The target is a YozE SAM-like domain-containing protein from Burkholderiaceae, and the sequence shown may be one domain of it: MKILLDLGDLDTIADDDEVLSIIRNVVSNSHELESGELLYIASVTAEVVESTSSTKPARSFLTWIKQQAKRDDPVGDLARDVRRDGNAPSGRVSKTGWLGYLRASNASSGAVAAFREAWDEFAAQLE

The starting binder is a nanobody (VHH): QVQLVESGGGLVQAGGSLRLSCAASGRISSSYTMGWYRQAPGKQRELVAAITGKGYADYGDFVKGRFTISRGNAKNTVYLQMNSLSVEDTAVYYCAALRRFGSGSGNSEVDYYDYWGQGTQVTVSS

Here is the predicted structure of the unmutated complex.
């Protein structure tokens, strides 16, 4: 059985990655049937069909850094690397969490220095 | 063509300090990251520190707060303040300027270096 859910237009200030993470978490929980058996959901895919995230501040670093890919500087280099990284942390991950990921992925110190610069800009746009 | 020239190396007792300087003979864009690398005999070259044009830095794990990288006002000069030196810090220290990369291939980050200095020897005696 395959099920398609249409949630319509969401009126939210959350960025796309945060919304997708929440939806995946809610759907992935096992549920008990009246018989006592558990409903097992084998796979979940979720995507945004139409996004308005360009009109609101990014709330996660992942979303924000992906928007920087056209820059002609070290932050732009990092942005392009992150766009290609299917394992990049999603959701609201802390600065320390991102640093841990970059070091575990053997990121160069040039990339880590660019990340520190990028994080200060990301944090500033949150106020 | 840009040339990078290191200075400030020499012989120092363990626990001592040195300040390395790297001057560019041409202009390097403030968009370039500059760094210090070192290579001890029989070992691979390793990162000591890197700094962006806006002054954001990162350090190799072995630094443990002992070294500080900085850029001069004109962004053409990079310094490495080295404190609490030990015999394990003995190496040739190289200045480098890192060009910003476009897309790398595959799943790896791709860095390449446009410019390297000739190196300066640091020797720490016990």
């Amino acid at each position: 059985m395959k099920i398609l859910l249409d949630l319509g237009d969401l009126d939210t200030i959350a960025d796309d990655d945060e919304v997708l993470s929440i939806i995946r978490n809610v759907v992935s929980n096992s549920h008990e049937l009246e018989s006592g058996e558990l409903l097992y959901i084998a796979s979940v895919t979720a995507e945004v069909v139409e996004s308005t995230s360009s009109t609101k501040p990014a709330r996660s670093f992942l979303t924000w850094i992906k928007q920087q890919a056209k820059r002609d500087d070290p932050v732009g280099d990092l942005a392009r690397d992150v766009r290609r990284d299917g394992n990049a942390p999603s959701g609201r991950v802390s600065k320390t969490g991102w640093l841990g990921y970059l070091r575990a992925s053997n990121a160069s110190s040039g990339a880590v220095a660019a990340f520190r610069e990028a994080w200060d800009e990301f944090a500033a746009q949150l106020e | 063509q840009v040339q990078l020239v290191e200075s400030g190396g020499g012989l120092v007792q363990a626990g001592g300090s040195l300040r390395l300087s790297c001057a560019a003979s041409g202009r390097i864009s403030s968009s370039y990251t500059m760094g210090w690398y070192r290579q001890a005999p029989g070992k691979q070259r390793e990162l000591v520190a890197a700094i962006t044009g806006k002054g954001y830095a990162d350090y190799g794990d072995f630094v443990k707060g002992r070294f500080t990288i900085s850029r001069g006002n004109a962004k053409n000069t990079v310094y490495l303040q080295m404190n609490s030196l030990s015999v394990e810090d003995t190496a040739v220290y190289y200045c480098a300027a890192l060009r910003r990369f476009g897309s790398g291939s595959g799943n790896s980050e791709v860095d390449y270096y446009d410019y390297w200095g000739q190196g300066t020897q640091v020797t720490v005696s016990s």

The site is a mostly helical surface. One part, around target residues Asp72 to Asp81, is rich in acidic side chains and faces the nanobody's CDR3. The other runs from target Ser109 to Glu121, mixes small and charged residues, and lies against CDR2. Residues are numbered sequentially along each chain, without an antibody numbering scheme. All structures and binding effects described here come from predicted complexes, and none is measured.

Each candidate is built from the best design so far, called the reference, and compared with it.

## Candidate 1: S105G and E109G

Two CDR3 mutations, S105G and E109G, are together computed to be favorable. Binder Ser105 has no stable contact, whereas the glycine replacing it grazes target Asp85, Tyr101 and Ser105. Binder position 109 stays at the fringe, near target Ser108. Elsewhere in the loop, binder Gly102 gains a backbone-to-backbone hydrogen bond with target Ser108.

Glycine permits backbone angles that other residues disfavor, which may help the loop settle, but neither mutation can be credited alone. Both are carried forward in the new reference.

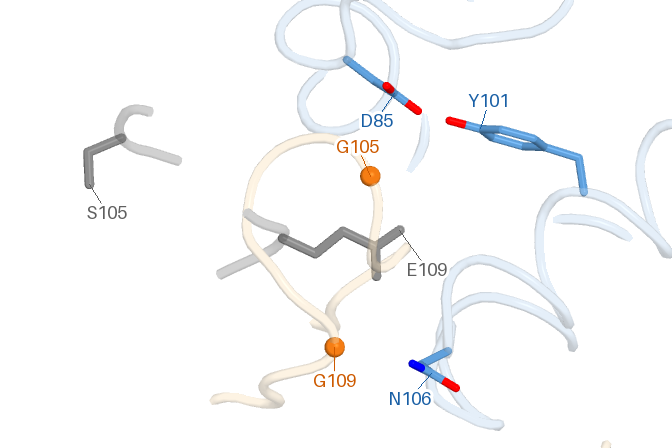
S105G and E109G near target Asp85, Tyr101 and Asn106, with the old binder laid onto the new pose, old side chains in gray, new in orange and target residues in blue. Each close-up shows one of several predicted models, with close polar atoms joined by dashes; the text goes by what most predictions agree on, which may be fewer bonds.

## Candidate 2: Y56N

With Y56N in CDR2, predicted affinity decreases sharply. Binder Tyr56 rests against target Arg116, Glu117 and Asp120 and hydrogen-bonds to Asp120. A tyrosine suits such a patch because its ring can cover the carbon portions of charged side chains while its hydroxyl reaches a carboxylate. Asparagine is probably too small to do both, and the prediction gives no reliable placement of the binder.

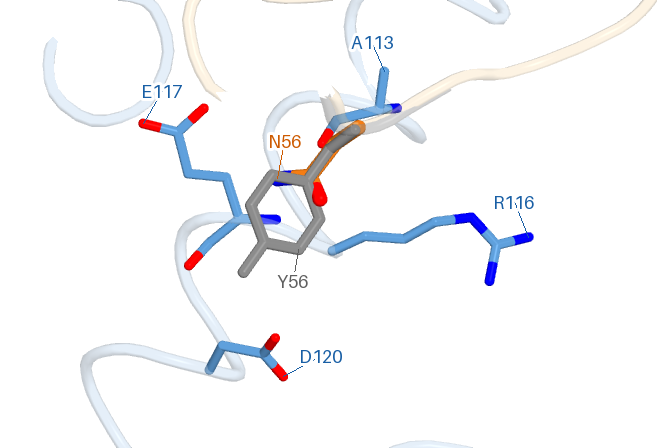
Y56N laid onto the earlier pose, beside target Arg116, Glu117 and Asp120.

## Candidate 3: Y56K

Placing lysine at the same position, Y56K, is predicted to be strongly deleterious. A positive charge might seem a good match for target Glu117 and Asp120, but no dependable complex emerges. Lysine lacks the flat ring and would also lie near target Arg116, so its charge is apparently no substitute for the fit of tyrosine.

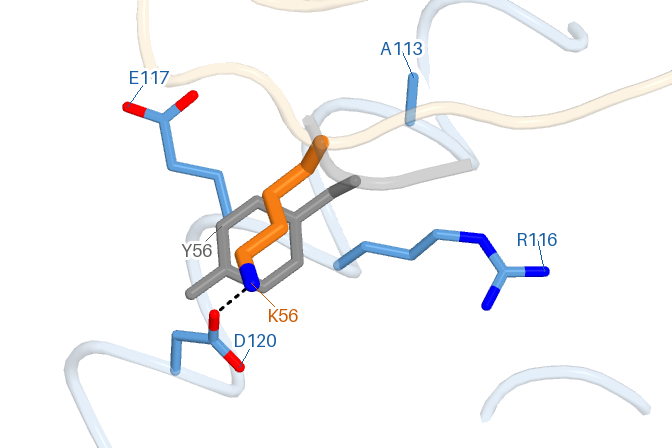
Y56K with target Ala113, Arg116, Glu117 and Asp120.

## Candidate 4: R99K

The CDR3 mutation R99K is predicted to be neutral. Binder Arg99 only brushes target Asp72 and Asp77, while lysine forms a salt bridge with Asp72. Pairing two charges costs each some hydration, which may explain why the new bridge brings no clear gain. The reference keeps arginine.

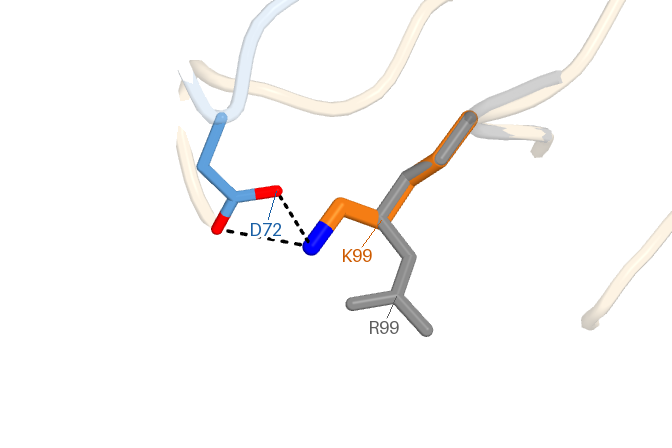
R99K beside target Asp72.

## Candidate 5: Y56N and D111H

Combining Y56N in CDR2 with D111H in CDR3 comes out far behind in the prediction. The pair removes the tyrosine that covers target Arg116, Glu117 and Asp120, along with an aspartate that hydrogen-bonds to target Ser108. The binder's position becomes uncertain. Since Y56N alone has a similar effect, this candidate says little about D111H.

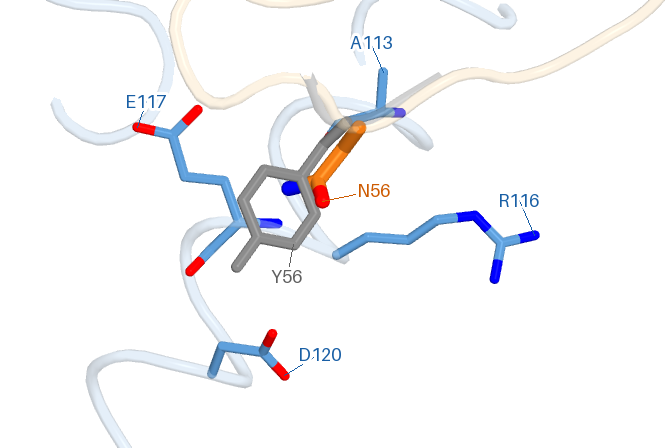
Y56N in this candidate, overlaid on the earlier pose near target Arg116, Glu117 and Asp120.

## Candidate 6: S103H

S103H, in CDR3, leaves predicted affinity about the same. Binder Ser103 sits against target Asp81 and hydrogen-bonds to it through both backbone and side chain. Histidine retains a side-chain bond to Asp81, adds one to target Asp85 and reaches target Leu102, but the backbone bond disappears. The gains and the loss may roughly cancel, and serine stays.

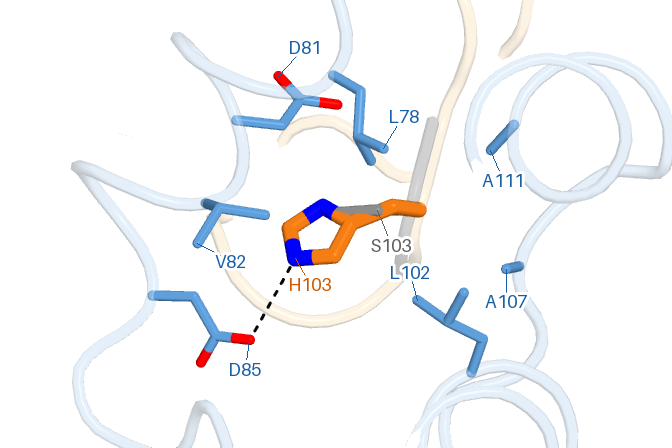
S103H among target residues including Asp81, Asp85 and Leu102.

## Candidate 7: Y56E and Y59T

The CDR2 pair Y56E and Y59T is computed to be highly unfavorable. In the reference, binder Tyr59 makes only glancing contact with target Ser109, whereas Tyr56 is closely engaged. Glutamate at position 56 would replace the ring with a negative charge beside target Glu117 and Asp120. That is the likelier cause, although the candidate yields no trustworthy structure and does not separate the two mutations.

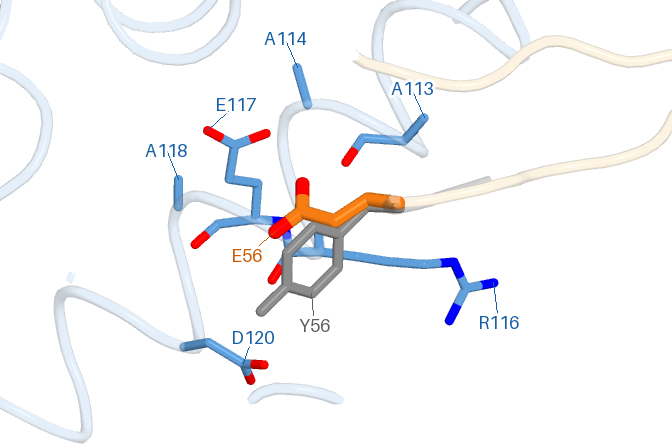
Y56E superimposed on the earlier pose, with target Arg116, Glu117 and Asp120.

## Candidate 8: S103R and N107F

S103R and N107F, both in CDR3, together come out level with the reference in the prediction. Binder Asn107 lightly touches target Asp81 and Arg84. Phenylalanine there nestles among target Asp81, Asp85, Leu102, Ser105 and Ala107, and its backbone hydrogen-bonds to Asp81 and Ser108. Arginine at binder position 103, however, gives up the serine's bonds to Asp81 and finds no lasting partner.

Other loop contacts shift too. Binder Arg100 gains salt bridges with target Asp72 and Asp77 while approaching the like charge of target Arg80, and binder Gly102 loses its bonds to Ser108. One set of contacts seems to be traded for another of similar worth, and neither mutation is kept.

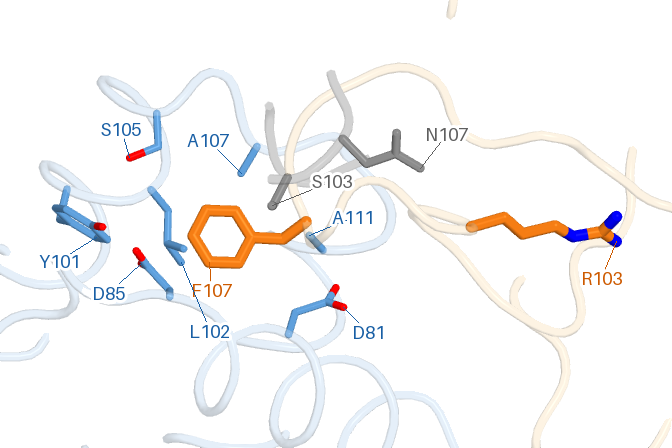
S103R and N107F near target Asp81, Asp85 and Leu102, with the old binder laid onto the new pose.

## Candidate 9: Y56H

Y56H, in CDR2, is predicted to be severely deleterious. Histidine is aromatic and can form hydrogen bonds, yet the modelled binder has no well-defined position on the target. Its smaller, more polar ring may be unable to cover target Arg116 and Glu117 while also reaching Asp120. Aromatic character alone appears insufficient.

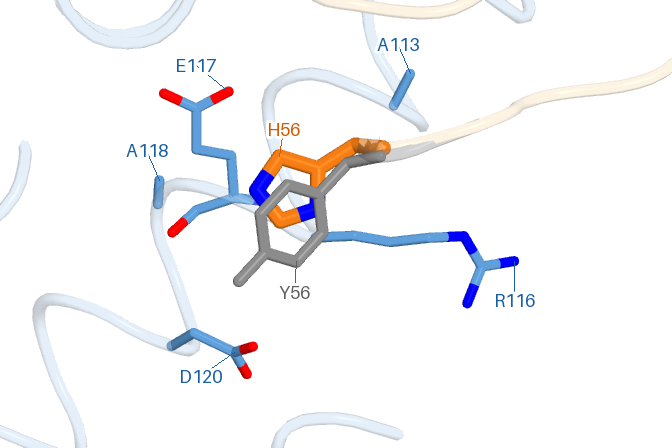
Y56H placed on the earlier pose, next to target Arg116, Glu117 and Asp120.

## Candidate 10: G102A

When G102A adds a methyl group to CDR3, predicted affinity decreases. The backbone of binder Gly102 hydrogen-bonds to target Ser108, whereas alanine merely skims target Asp81. The neighboring binder Phe101 gains contact with target Leu78 but loses its backbone bond to Asp77, and binder Asp58 loses contact with target Ala113. The methyl group probably disturbs the loop's shape, and glycine is retained.

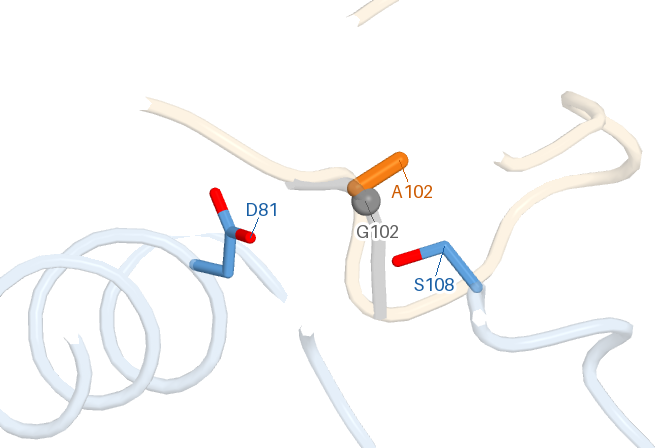
G102A with target Asp81 and Ser108.

## Candidate 11: R100P

The CDR3 mutation R100P comes out far behind in the prediction. In this reference, binder Arg100 has only marginal contact with target Asp77, so lost contacts do not explain why no credible complex forms. Proline restricts the backbone and removes an amide hydrogen, which could distort the adjacent stretch where binder Phe101 and Gly102 bond to the target.

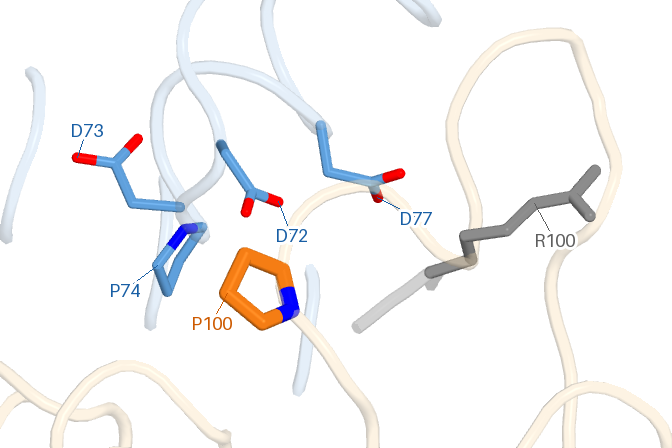
R100P laid onto the earlier pose, near target Asp72, Asp73, Pro74 and Asp77.

## Candidate 12: T52N

T52N, in CDR2, is computed to be very unfavorable. Binder Thr52 fits against target Pro74 and Ala113 and hydrogen-bonds to Glu117, a mixed setting that suits a residue with both a methyl and a hydroxyl. With asparagine, the binding arrangement is unresolved. Its longer amide side chain presumably fits the nonpolar neighbors poorly.

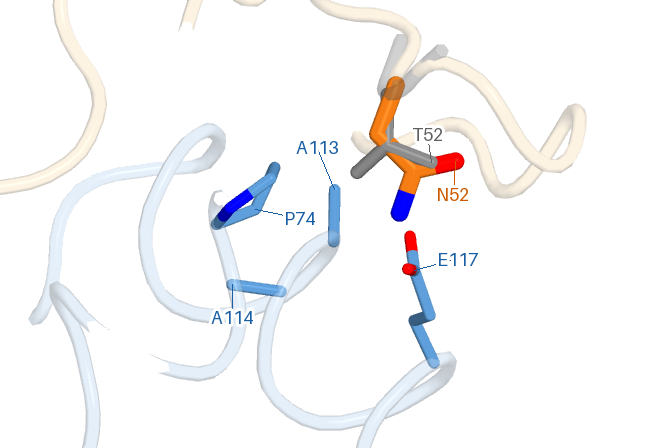
T52N overlaid on the earlier pose, with target Pro74, Ala113 and Glu117.

## Candidate 13: T33I

With T33I in CDR1, predicted affinity increases greatly. Binder Thr33 scarcely reaches target Pro74, while isoleucine packs against both Pro74 and Gly110. It keeps threonine's branched shape but is larger and nonpolar, a good match for a proline ring and the open surface over a glycine.

Binder Arg100 also gains salt bridges with target Asp72 and Asp77, close to target Arg80. Meanwhile, binder Gly102 loses its bonds to target Ser108, and binder Asp58 its contact with target Ala113. A similar exchange is neutral in candidate 8, which suggests that the new packing supplies much of the benefit. This candidate becomes the reference.

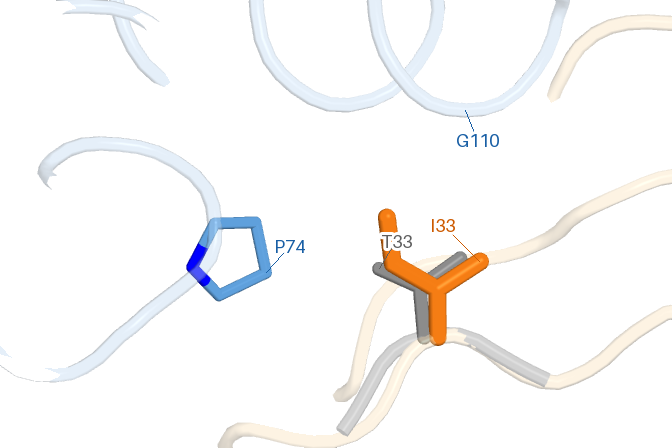
T33I beside target Pro74 and Gly110.

## Candidate 14: Y56E

Y56E, made alone in the new reference, is predicted to be strongly deleterious. The tyrosine's packing and its hydrogen bond to target Asp120 are removed, and the binder can no longer be placed with confidence. Repulsion from target Glu117 and Asp120 may contribute. However, neutral and positive replacements also fare badly, so losing the tyrosine's particular fit is the more general explanation.

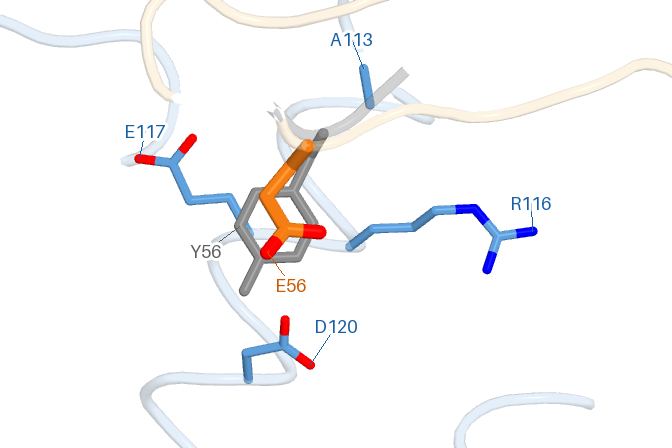
Y56E with target Ala113, Arg116, Glu117 and Asp120.

## Candidate 15: F101L

The CDR3 mutation F101L comes out ahead in the prediction. Binder Phe101 lies against target Pro74, Asp77, Leu78, Gly110, Ala111 and Ala114. Leucine keeps the backbone hydrogen bond to Asp77 but confines its packing to Asp77, Gly110 and Ala111. The contacts alone do not explain the gain, though a smaller hydrophobic side chain may sit here with less strain. F101L joins the reference.

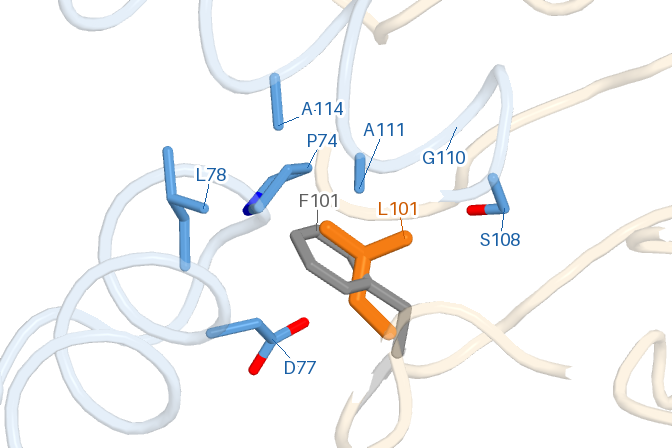
F101L among target Pro74, Asp77, Leu78, Gly110, Ala111 and Ala114.

## Candidate 16: Y56E

Y56E, now in the reference carrying Leu101, is computed to be highly unfavorable. Binder Tyr56 still covers target Arg116, Glu117 and Asp120 in that reference, and glutamate again leaves no convincing complex. The gains in CDR1 and CDR3 apparently cannot make up for this CDR2 contact, so tyrosine stays.

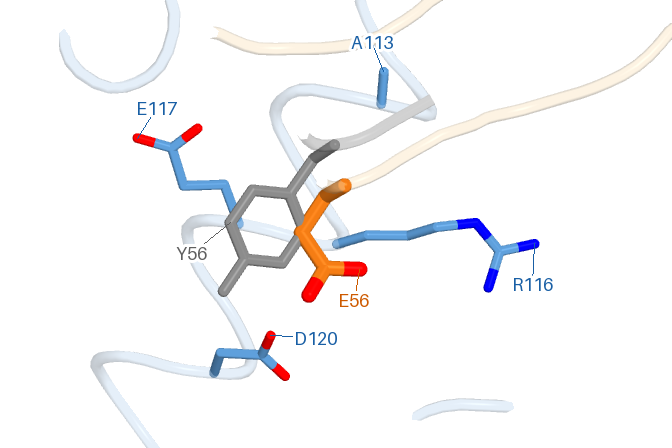
Y56E near target Arg116, Glu117 and Asp120.

## The resulting design

The best design overall is candidate 15, which carries T33I, F101L, S105G and E109G: QVQLVESGGGLVQAGGSLRLSCAASGRISSSYIMGWYRQAPGKQRELVAAITGKGYADYGDFVKGRFTISRGNAKNTVYLQMNSLSVEDTAVYYCAALRRLGSGGGNSGVDYYDYWGQGTQVTVSS

It comes out far ahead of the starting nanobody in the prediction, and its interface is modelled with confidence.

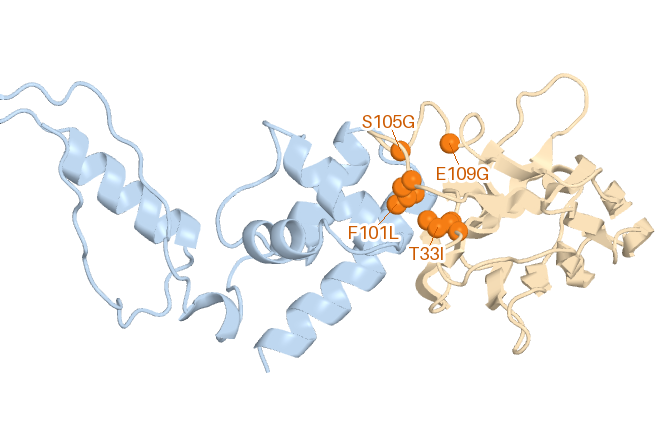
The whole final complex, with the target in pale blue, the binder in pale orange and the side chains that differ from the start as orange spheres.

Against this target, the predictions favor a CDR2 with tyrosine at position 56, lying across target Arg116, Glu117 and Asp120, and a compact threonine at 52, bonded to Glu117. Around them, binder Asp58 forms salt bridges with target Arg103 and Arg116, and binder Lys54 with target Glu121, although no candidate tests these two positions.

They also favor aliphatic side chains on either side of target Gly110: isoleucine at binder position 33, against target Pro74, and leucine over phenylalanine at 101. In CDR3, glycine is preferred to alanine at 102, and glycines at 105 and 109 are favored as a pair. In the final model, the backbone of binder Gly105 bonds to target Ser108, and binder Arg100 pairs with target Asp72 and Asp77.

The changes to avoid, according to the predictions, are asparagine, lysine, histidine or glutamate at binder position 56, asparagine at 52, proline at 100 and alanine at 102. New contacts from binder positions 99, 103 and 107 bring no clear predicted benefit in the candidates tried, so each added interaction should be weighed against what it displaces.